The target is a DUF6527 family protein from Bradyrhizobium, possibly a single domain of it.

Target sequence: MKNWVRQLLEAIGWIPRTELVAVISEDHPDQASLSPGVLHVVGGKDYQKWAYLKCPCKCGAVIMLSLATTRRPNWEVAVDWLNRPTVRPSVWQTDGCYSHFWINEGHVKWVKDTGTRPPLKNFYA

Starting binder: QMSREEFYEEFEKKVKKGESYEKLKKFFFDYMNENGNSLGDEDDILILEIISILHVYRIKKKKKNQ

All structures and outcomes here were computed, not measured, so every statement about binding is a prediction.

## Trial 1: D41E

Asp41, in the binder's third helix, hydrogen-bonded to the backbone of the target's Met1. Replacing it with glutamate was predicted to be tolerated, and the starting design remained the running best. Glu41 only grazed Met1, while binder Phe29 gained contact with target Trp81 and binder Asn37 lost its bond to that residue's backbone. The bond to Met1 seemed dispensable.

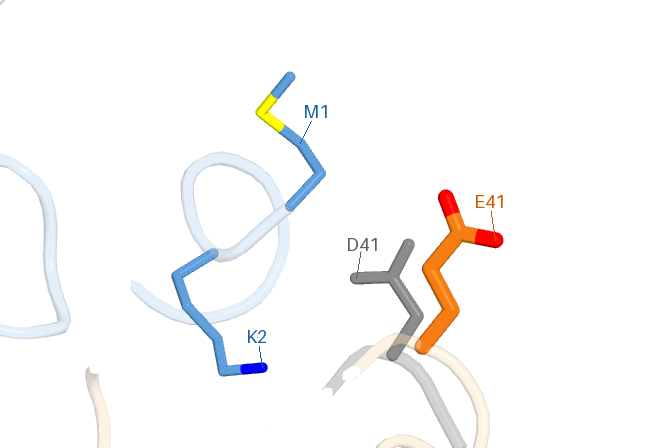
D41E near target Met1 and Lys2, with the old side chain in gray, the new one in orange and target residues in blue. These views use one predicted model apiece and draw its polar contacts as dashes; only those that persist from model to model count as bonds in the text.

## Trial 2: F29M+N37R

In the binder's second helix, Phe29 rested on target Leu9, Trp14 and Ile15, and Asn37 hydrogen-bonded to the backbone of target Val79 and Trp81. The double mutant ranked about level with the running best and was not kept. Met29 traded Ile15 for Trp81, and Arg37 lay against Asp80 and Trp81. Methionine probably preserved enough nonpolar bulk, although opposing effects of the two mutations could have cancelled.

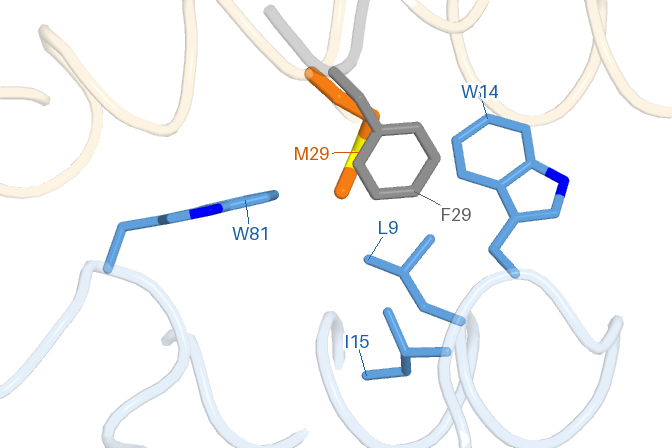
F29M with target Leu9, Trp14, Ile15 and Trp81.

## Trial 3: L54F

Binder Leu54, in helix 3, packed against target Trp14. With phenylalanine there, predicted affinity was essentially unchanged, so the running best stood. Phe54 still met Trp14, and binder Phe29 reached target Trp81, but binder Ile51 left target Leu9 and binder Arg58 lost its bond to target Ile12. The site apparently accepted a larger hydrophobic group without rewarding it.

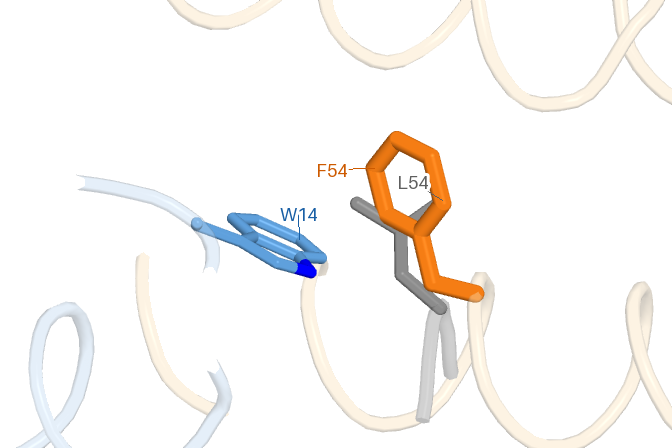
L54F beside target Trp14.

## Trial 4: K25Y+F28L

Lys25 and Phe28, a turn apart on binder helix 2, both leaned on target Trp14. Mutating them together was predicted to be severely damaging, and the pair was discarded. No reliable binding pose emerged. Tyrosine may have crowded Trp14, or leucine may have covered it less well than phenylalanine; the trial could not separate the two.

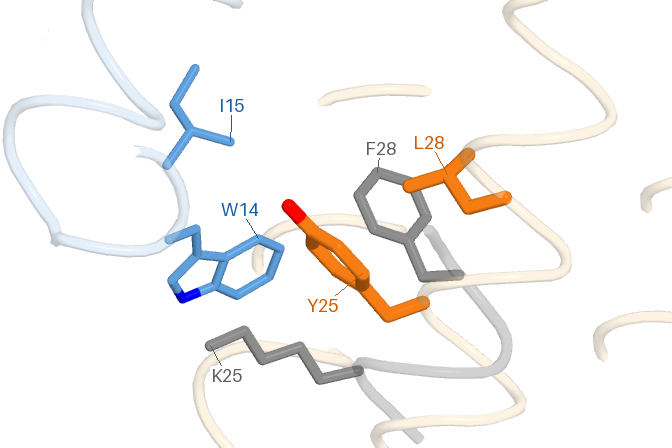
K25Y+F28L with target Trp14 and Ile15.

## Trial 5: N37V+I47E

Binder Asn37 bonded to the backbone of target Val79 and Trp81, while Ile47, in helix 3, lightly touched target Lys2 and Val5. This variant ranked far lower and was dropped. Its placement on the target was too uncertain to read contacts from. Valine cannot make side-chain hydrogen bonds, and glutamate brought charge to a nonpolar position, so either could have contributed.

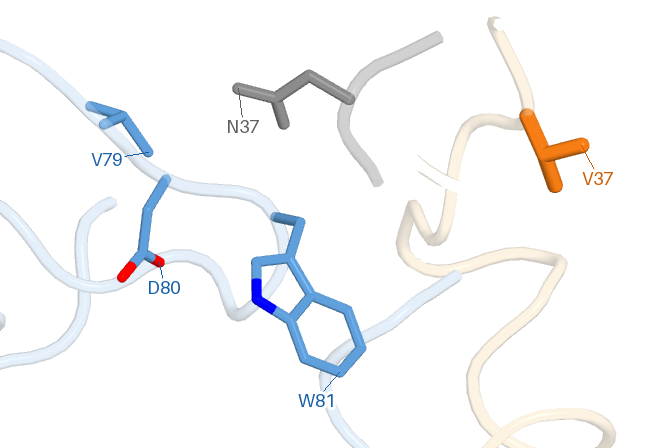
N37V laid onto the earlier design's pose, with target Val79, Asp80 and Trp81.

## Trial 6: L39M+L54H

Leu39, in the loop between binder helices 2 and 3, brushed target Lys2, and binder Leu54 sat against target Trp14. The combination underperformed badly in silico, leaving the running best in place. The model found no convincing pose. Since phenylalanine had fitted at position 54, histidine's polarity was a likelier problem than its size, but the loop mutation could equally have been responsible.

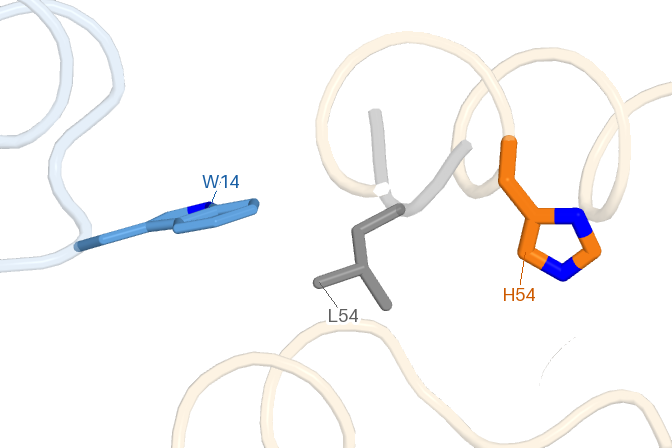
L54H laid onto the earlier design's pose, next to target Trp14.

## Trial 7: R58K

Arg58, in binder helix 3, hydrogen-bonded to the backbone of target Ile12. The predicted effect of lysine was neutral, and it was not adopted. Lys58 made only glancing contact with Ile12 and Trp14. As in trial 1, binder Phe29 picked up target Trp81 and binder Asn37 lost its bond there. The arginine's hydrogen bond probably contributed little.

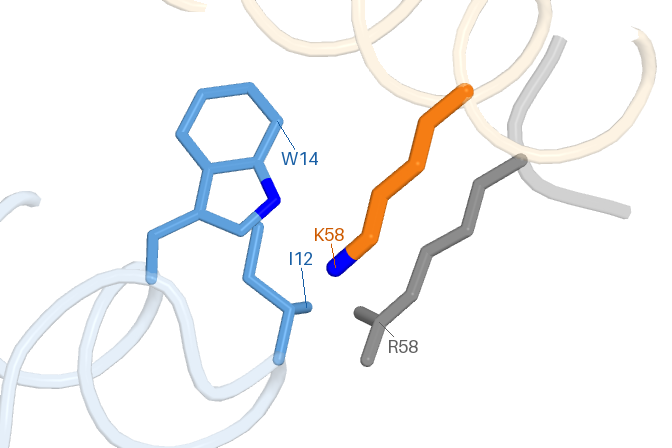
R58K with target Ile12 and Trp14.

## Trial 8: M32V

Met32 extended from binder helix 2 onto target Trp81. With valine in its place, predicted affinity was far lower, and the mutation was rejected. The complex could not be modelled with confidence. Valine is short, branches close to the backbone and suits helices less well, so it may have failed to reach the tryptophan or unsettled the helix.

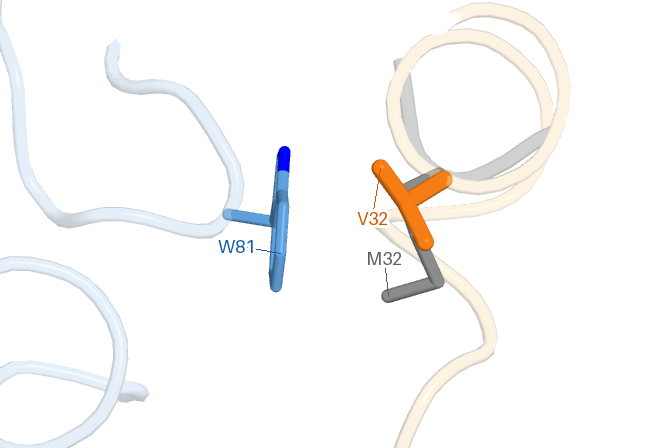
M32V beside target Trp81.

## Trial 9: I47E

This trial changed only binder Ile47, which had slight contact with target Lys2 and Val5. The predicted effect was strongly negative, and the running best was retained. Again there was no dependable pose, so I47E alone could account for trial 5, leaving the effect of N37V unknown. Such light contacts hardly explained the loss; glutamate may have buried a charge or disturbed the binder's own packing.

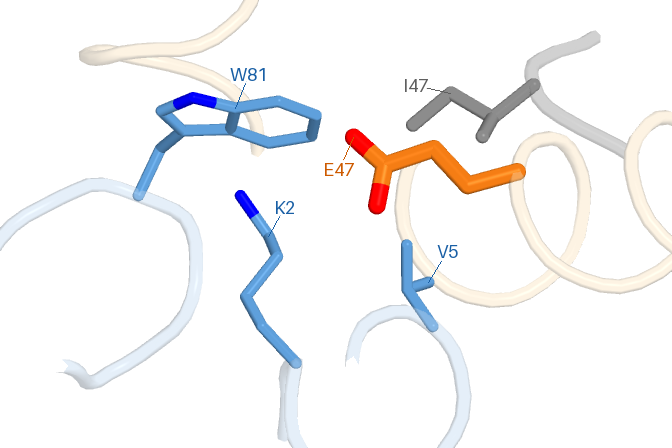
I47E with target Lys2, Val5 and Trp81.

## Trial 10: D44E

Asp44, in binder helix 3, formed a salt bridge with target Lys2 and both hydrogen-bonded to and packed against target Trp4. The longer acid performed about equally in silico and was not carried forward. Glu44 kept both Trp4 interactions and gave up the salt bridge, touching Met1 instead, while binder Phe29 gained target Trp81. The added packing may have offset the lost charge pair.

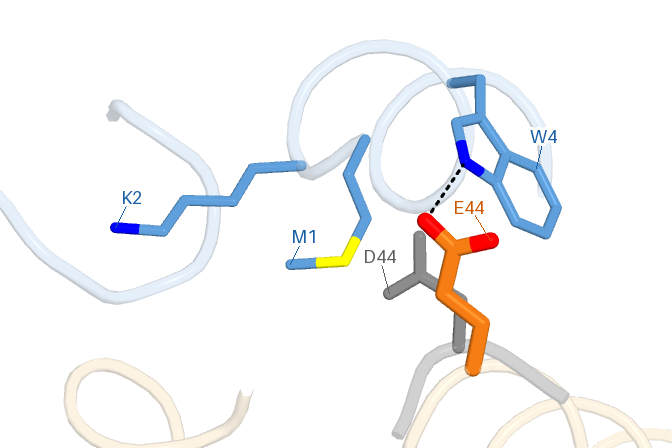
D44E with target Met1, Lys2 and Trp4.

## Trial 11: M32F

Binder Met32, which lay on target Trp81, became phenylalanine. The mutation was predicted to be tolerated, with no gain to displace the running best. Phe32 kept the Trp81 contact, though binder Asn37 lost its bond to target Val79. Set beside the valine result, this suggested that position 32 needed a nonpolar side chain with enough reach.

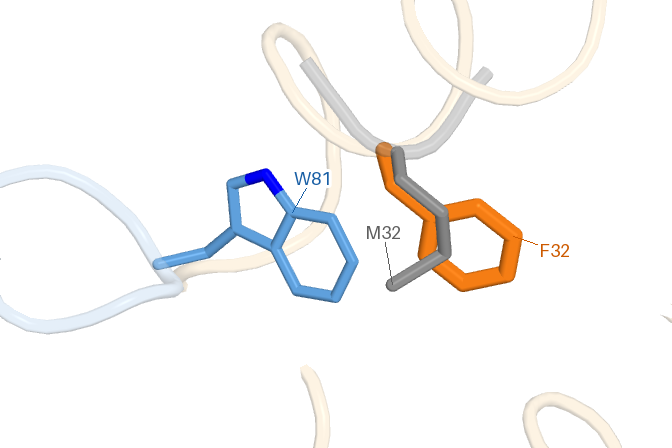
M32F beside target Trp81.

## Trial 12: G36N

Gly36, near the end of binder helix 2, had only marginal contact with target Trp81. With asparagine there, predicted affinity was higher, and G36N became the running best.

Asn36 packed on Trp81 and hydrogen-bonded to the backbone of target Met1. Binder Phe29 gained target Trp81 and Leu82, and binder Lys25 bonded to the backbone of target Trp14. Meanwhile, binder Asn33 and Asn37 lost their hydrogen bonds to the target. Filling the space left by glycine probably improved the fit around Trp81 enough to outweigh those losses.

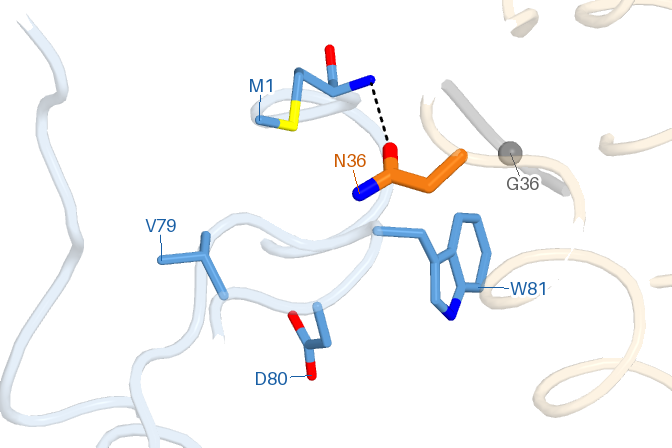
G36N, with the old binder laid onto the new pose, near target Met1, Val79, Asp80 and Trp81.

## Trial 13: F29E+L48V

In the running best, binder Phe29 contacted target Leu9, Ile15, Trp81 and Leu82, and Leu48, in helix 3, rested on target Trp4. The double mutant ranked lower and was set aside. Glu29 merely skimmed Trp14 and Trp81, and Val48 scarcely reached Trp4. Binder Asn36 gained a bond to the backbone of target Asp80, while binder Lys25 lost its bond to target Trp14. Thinner hydrophobic packing was the likely cost, though neither mutation was isolated.

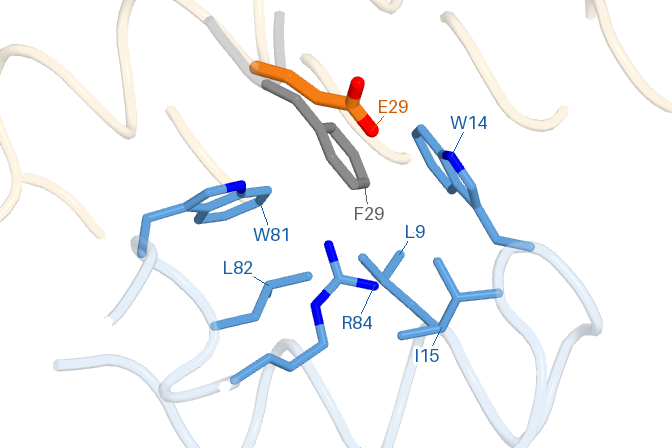
F29E with target Leu9, Trp14, Ile15, Trp81, Leu82 and Arg84.

## Trial 14: F28Y+L39M

Binder Phe28 now packed on target Trp81, and loop residue Leu39 grazed target Met1, Lys2 and Trp81. Predicted affinity was much lower for this pair, which was not kept. No trustworthy pose was obtained. Tyrosine's hydroxyl may have been unwelcome in a nonpolar setting, but L39M had also been present in the large loss of trial 6, so both remained suspects.

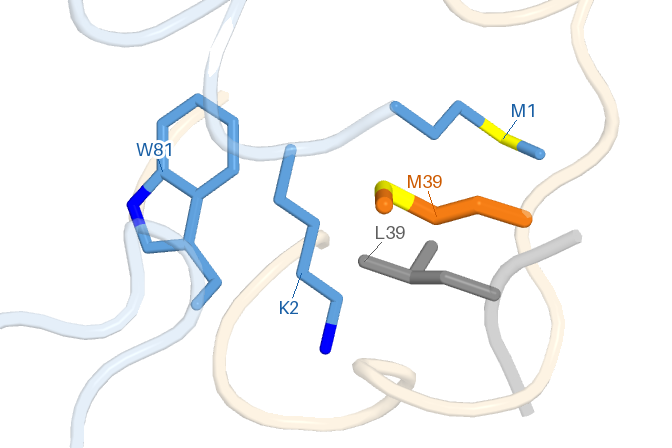
L39M with target Met1, Lys2 and Trp81.

## Trial 15: L48M

Binder Leu48 lay against target Trp4. Methionine left the ranking about where it was, and the G36N design stayed the running best. Met48 held on to Trp4 and also reached target Leu8. The extra contact may have been offset by the cost of ordering a more flexible side chain.

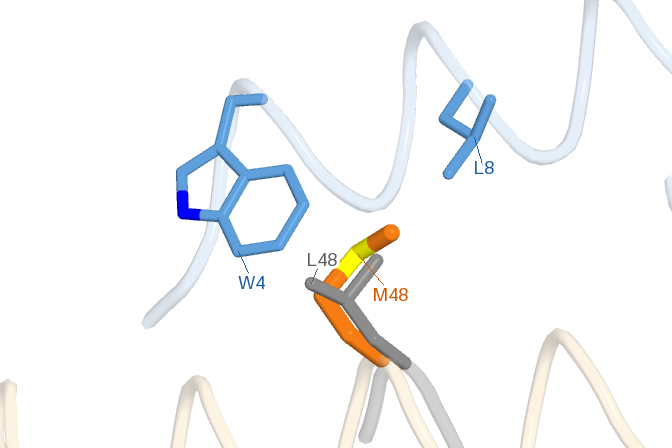
L48M with target Trp4 and Leu8.

## Trial 16: M32Q+L39Y

Binder Met32 covered target Trp81, while binder Leu39 lightly touched target Met1, Lys2 and Trp81. Together the mutations were predicted to be highly damaging, and neither was retained. The binder could not be placed reliably. Glutamine has roughly methionine's length but a polar tip, which may have suited Trp81 poorly. Tyrosine could also have crowded the loop.

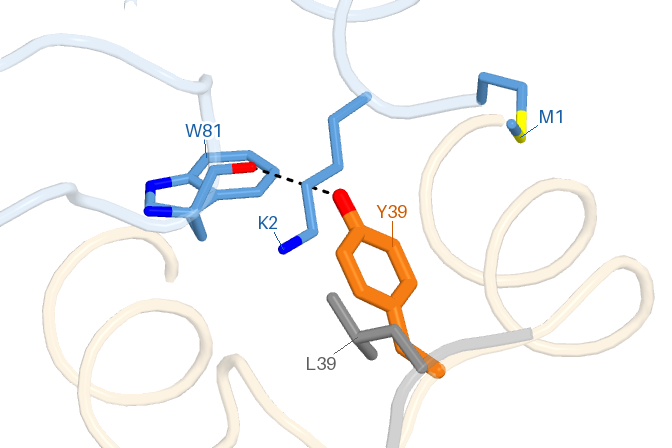
L39Y with target Met1, Lys2 and Trp81.

## Trial 17: Y21L+V56N

Tyr21, in binder helix 2, hydrogen-bonded to and packed against target Trp14, whereas Val56, in helix 3, had no consistent target contact. The variant outperformed the running best in silico and replaced it, with G36N retained.

Neither Leu21 nor Asn56 engaged the target steadily. Binder Ile47 gained packing on target Trp81, and binder Lys25 lost its backbone bond to target Trp14. The helices may have settled differently, but the contacts did not clearly explain the gain, and neither mutation could be credited alone.

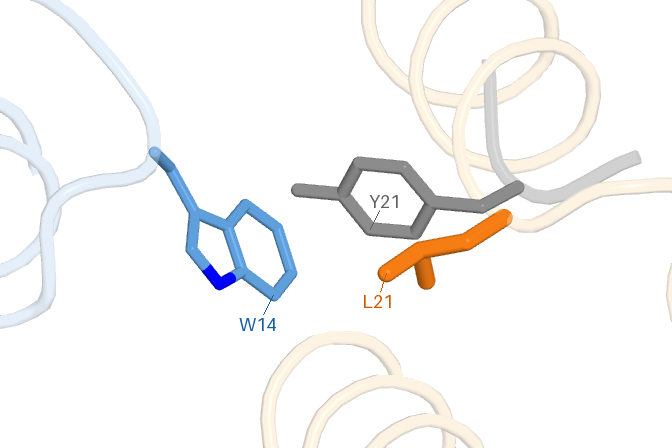
Y21L near target Trp14.

## Trial 18: I53F

Ile53, in binder helix 3, made no lasting contact with the target. Phenylalanine was predicted to be advantageous and joined the running best. Phe53 also stayed clear of the target, but binder Phe29 regained packing on target Trp14. The effect was presumably indirect, perhaps through packing within the binder that repositioned helix 2.

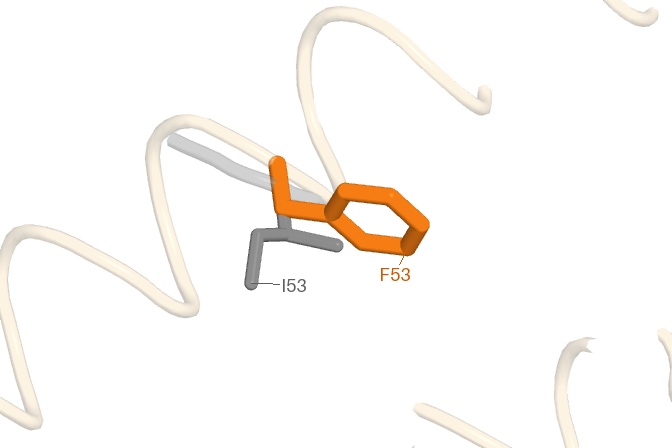
I53F, with no target residue close enough to be drawn.

## The best design and what the target wants

The overall best carried Y21L+G36N+I53F+V56N. It ranked far higher than the starting design and had a confidently predicted interface.

Final binder: QMSREEFYEEFEKKVKKGESLEKLKKFFFDYMNENNNSLGDEDDILILEIISFLHNYRIKKKKKNQ

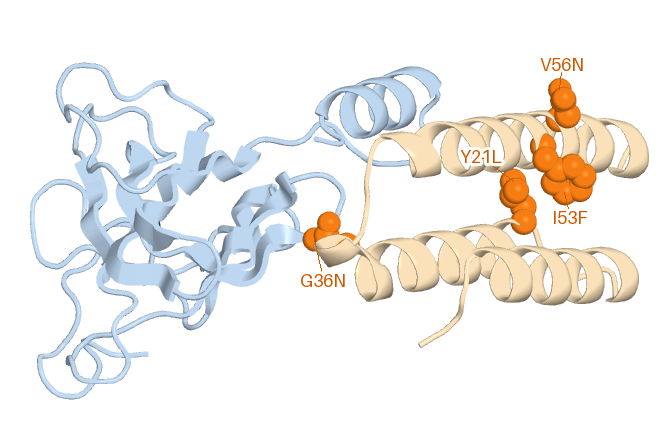
The whole final complex, with the target in pale blue, the binder in pale orange and side chains that differ from the start as orange spheres.

The predictions favored broad, largely nonpolar coverage of the target's three exposed tryptophans and the helix bearing Val5, Leu8 and Leu9. In the final model, binder Phe28 and Phe29 each spanned target Trp14 and Trp81. Binder Lys25, Ile51 and Leu54 added to the packing on Trp14, with Ile51 also covering Leu8 and Leu9. Binder Met32, Asn33, Asn36 and Ile47 gathered around Trp81, and binder Asp44 and Leu48 met Trp4. Target Lys2 formed a salt bridge with binder Asp44 and a hydrogen bond with the backbone of binder Gly40.

Methionine or phenylalanine suited binder position 32, leucine or methionine suited 48, and leucine or phenylalanine suited 54. Position 29 appeared to need a large hydrophobic side chain, and asparagine was preferred to glycine at 36. Conservative swaps at 41, 44 and 58 made little predicted difference, even when they removed a polar interaction. Positions without steady target contact also mattered, as Phe53 showed.

The clearest things to avoid were valine at 32 and glutamate at 47, each severely damaging on its own in the models. The predictions also favored keeping Phe28 and Leu39 and avoiding polar replacements at 29, 32 and 54, although that evidence came only from paired mutations.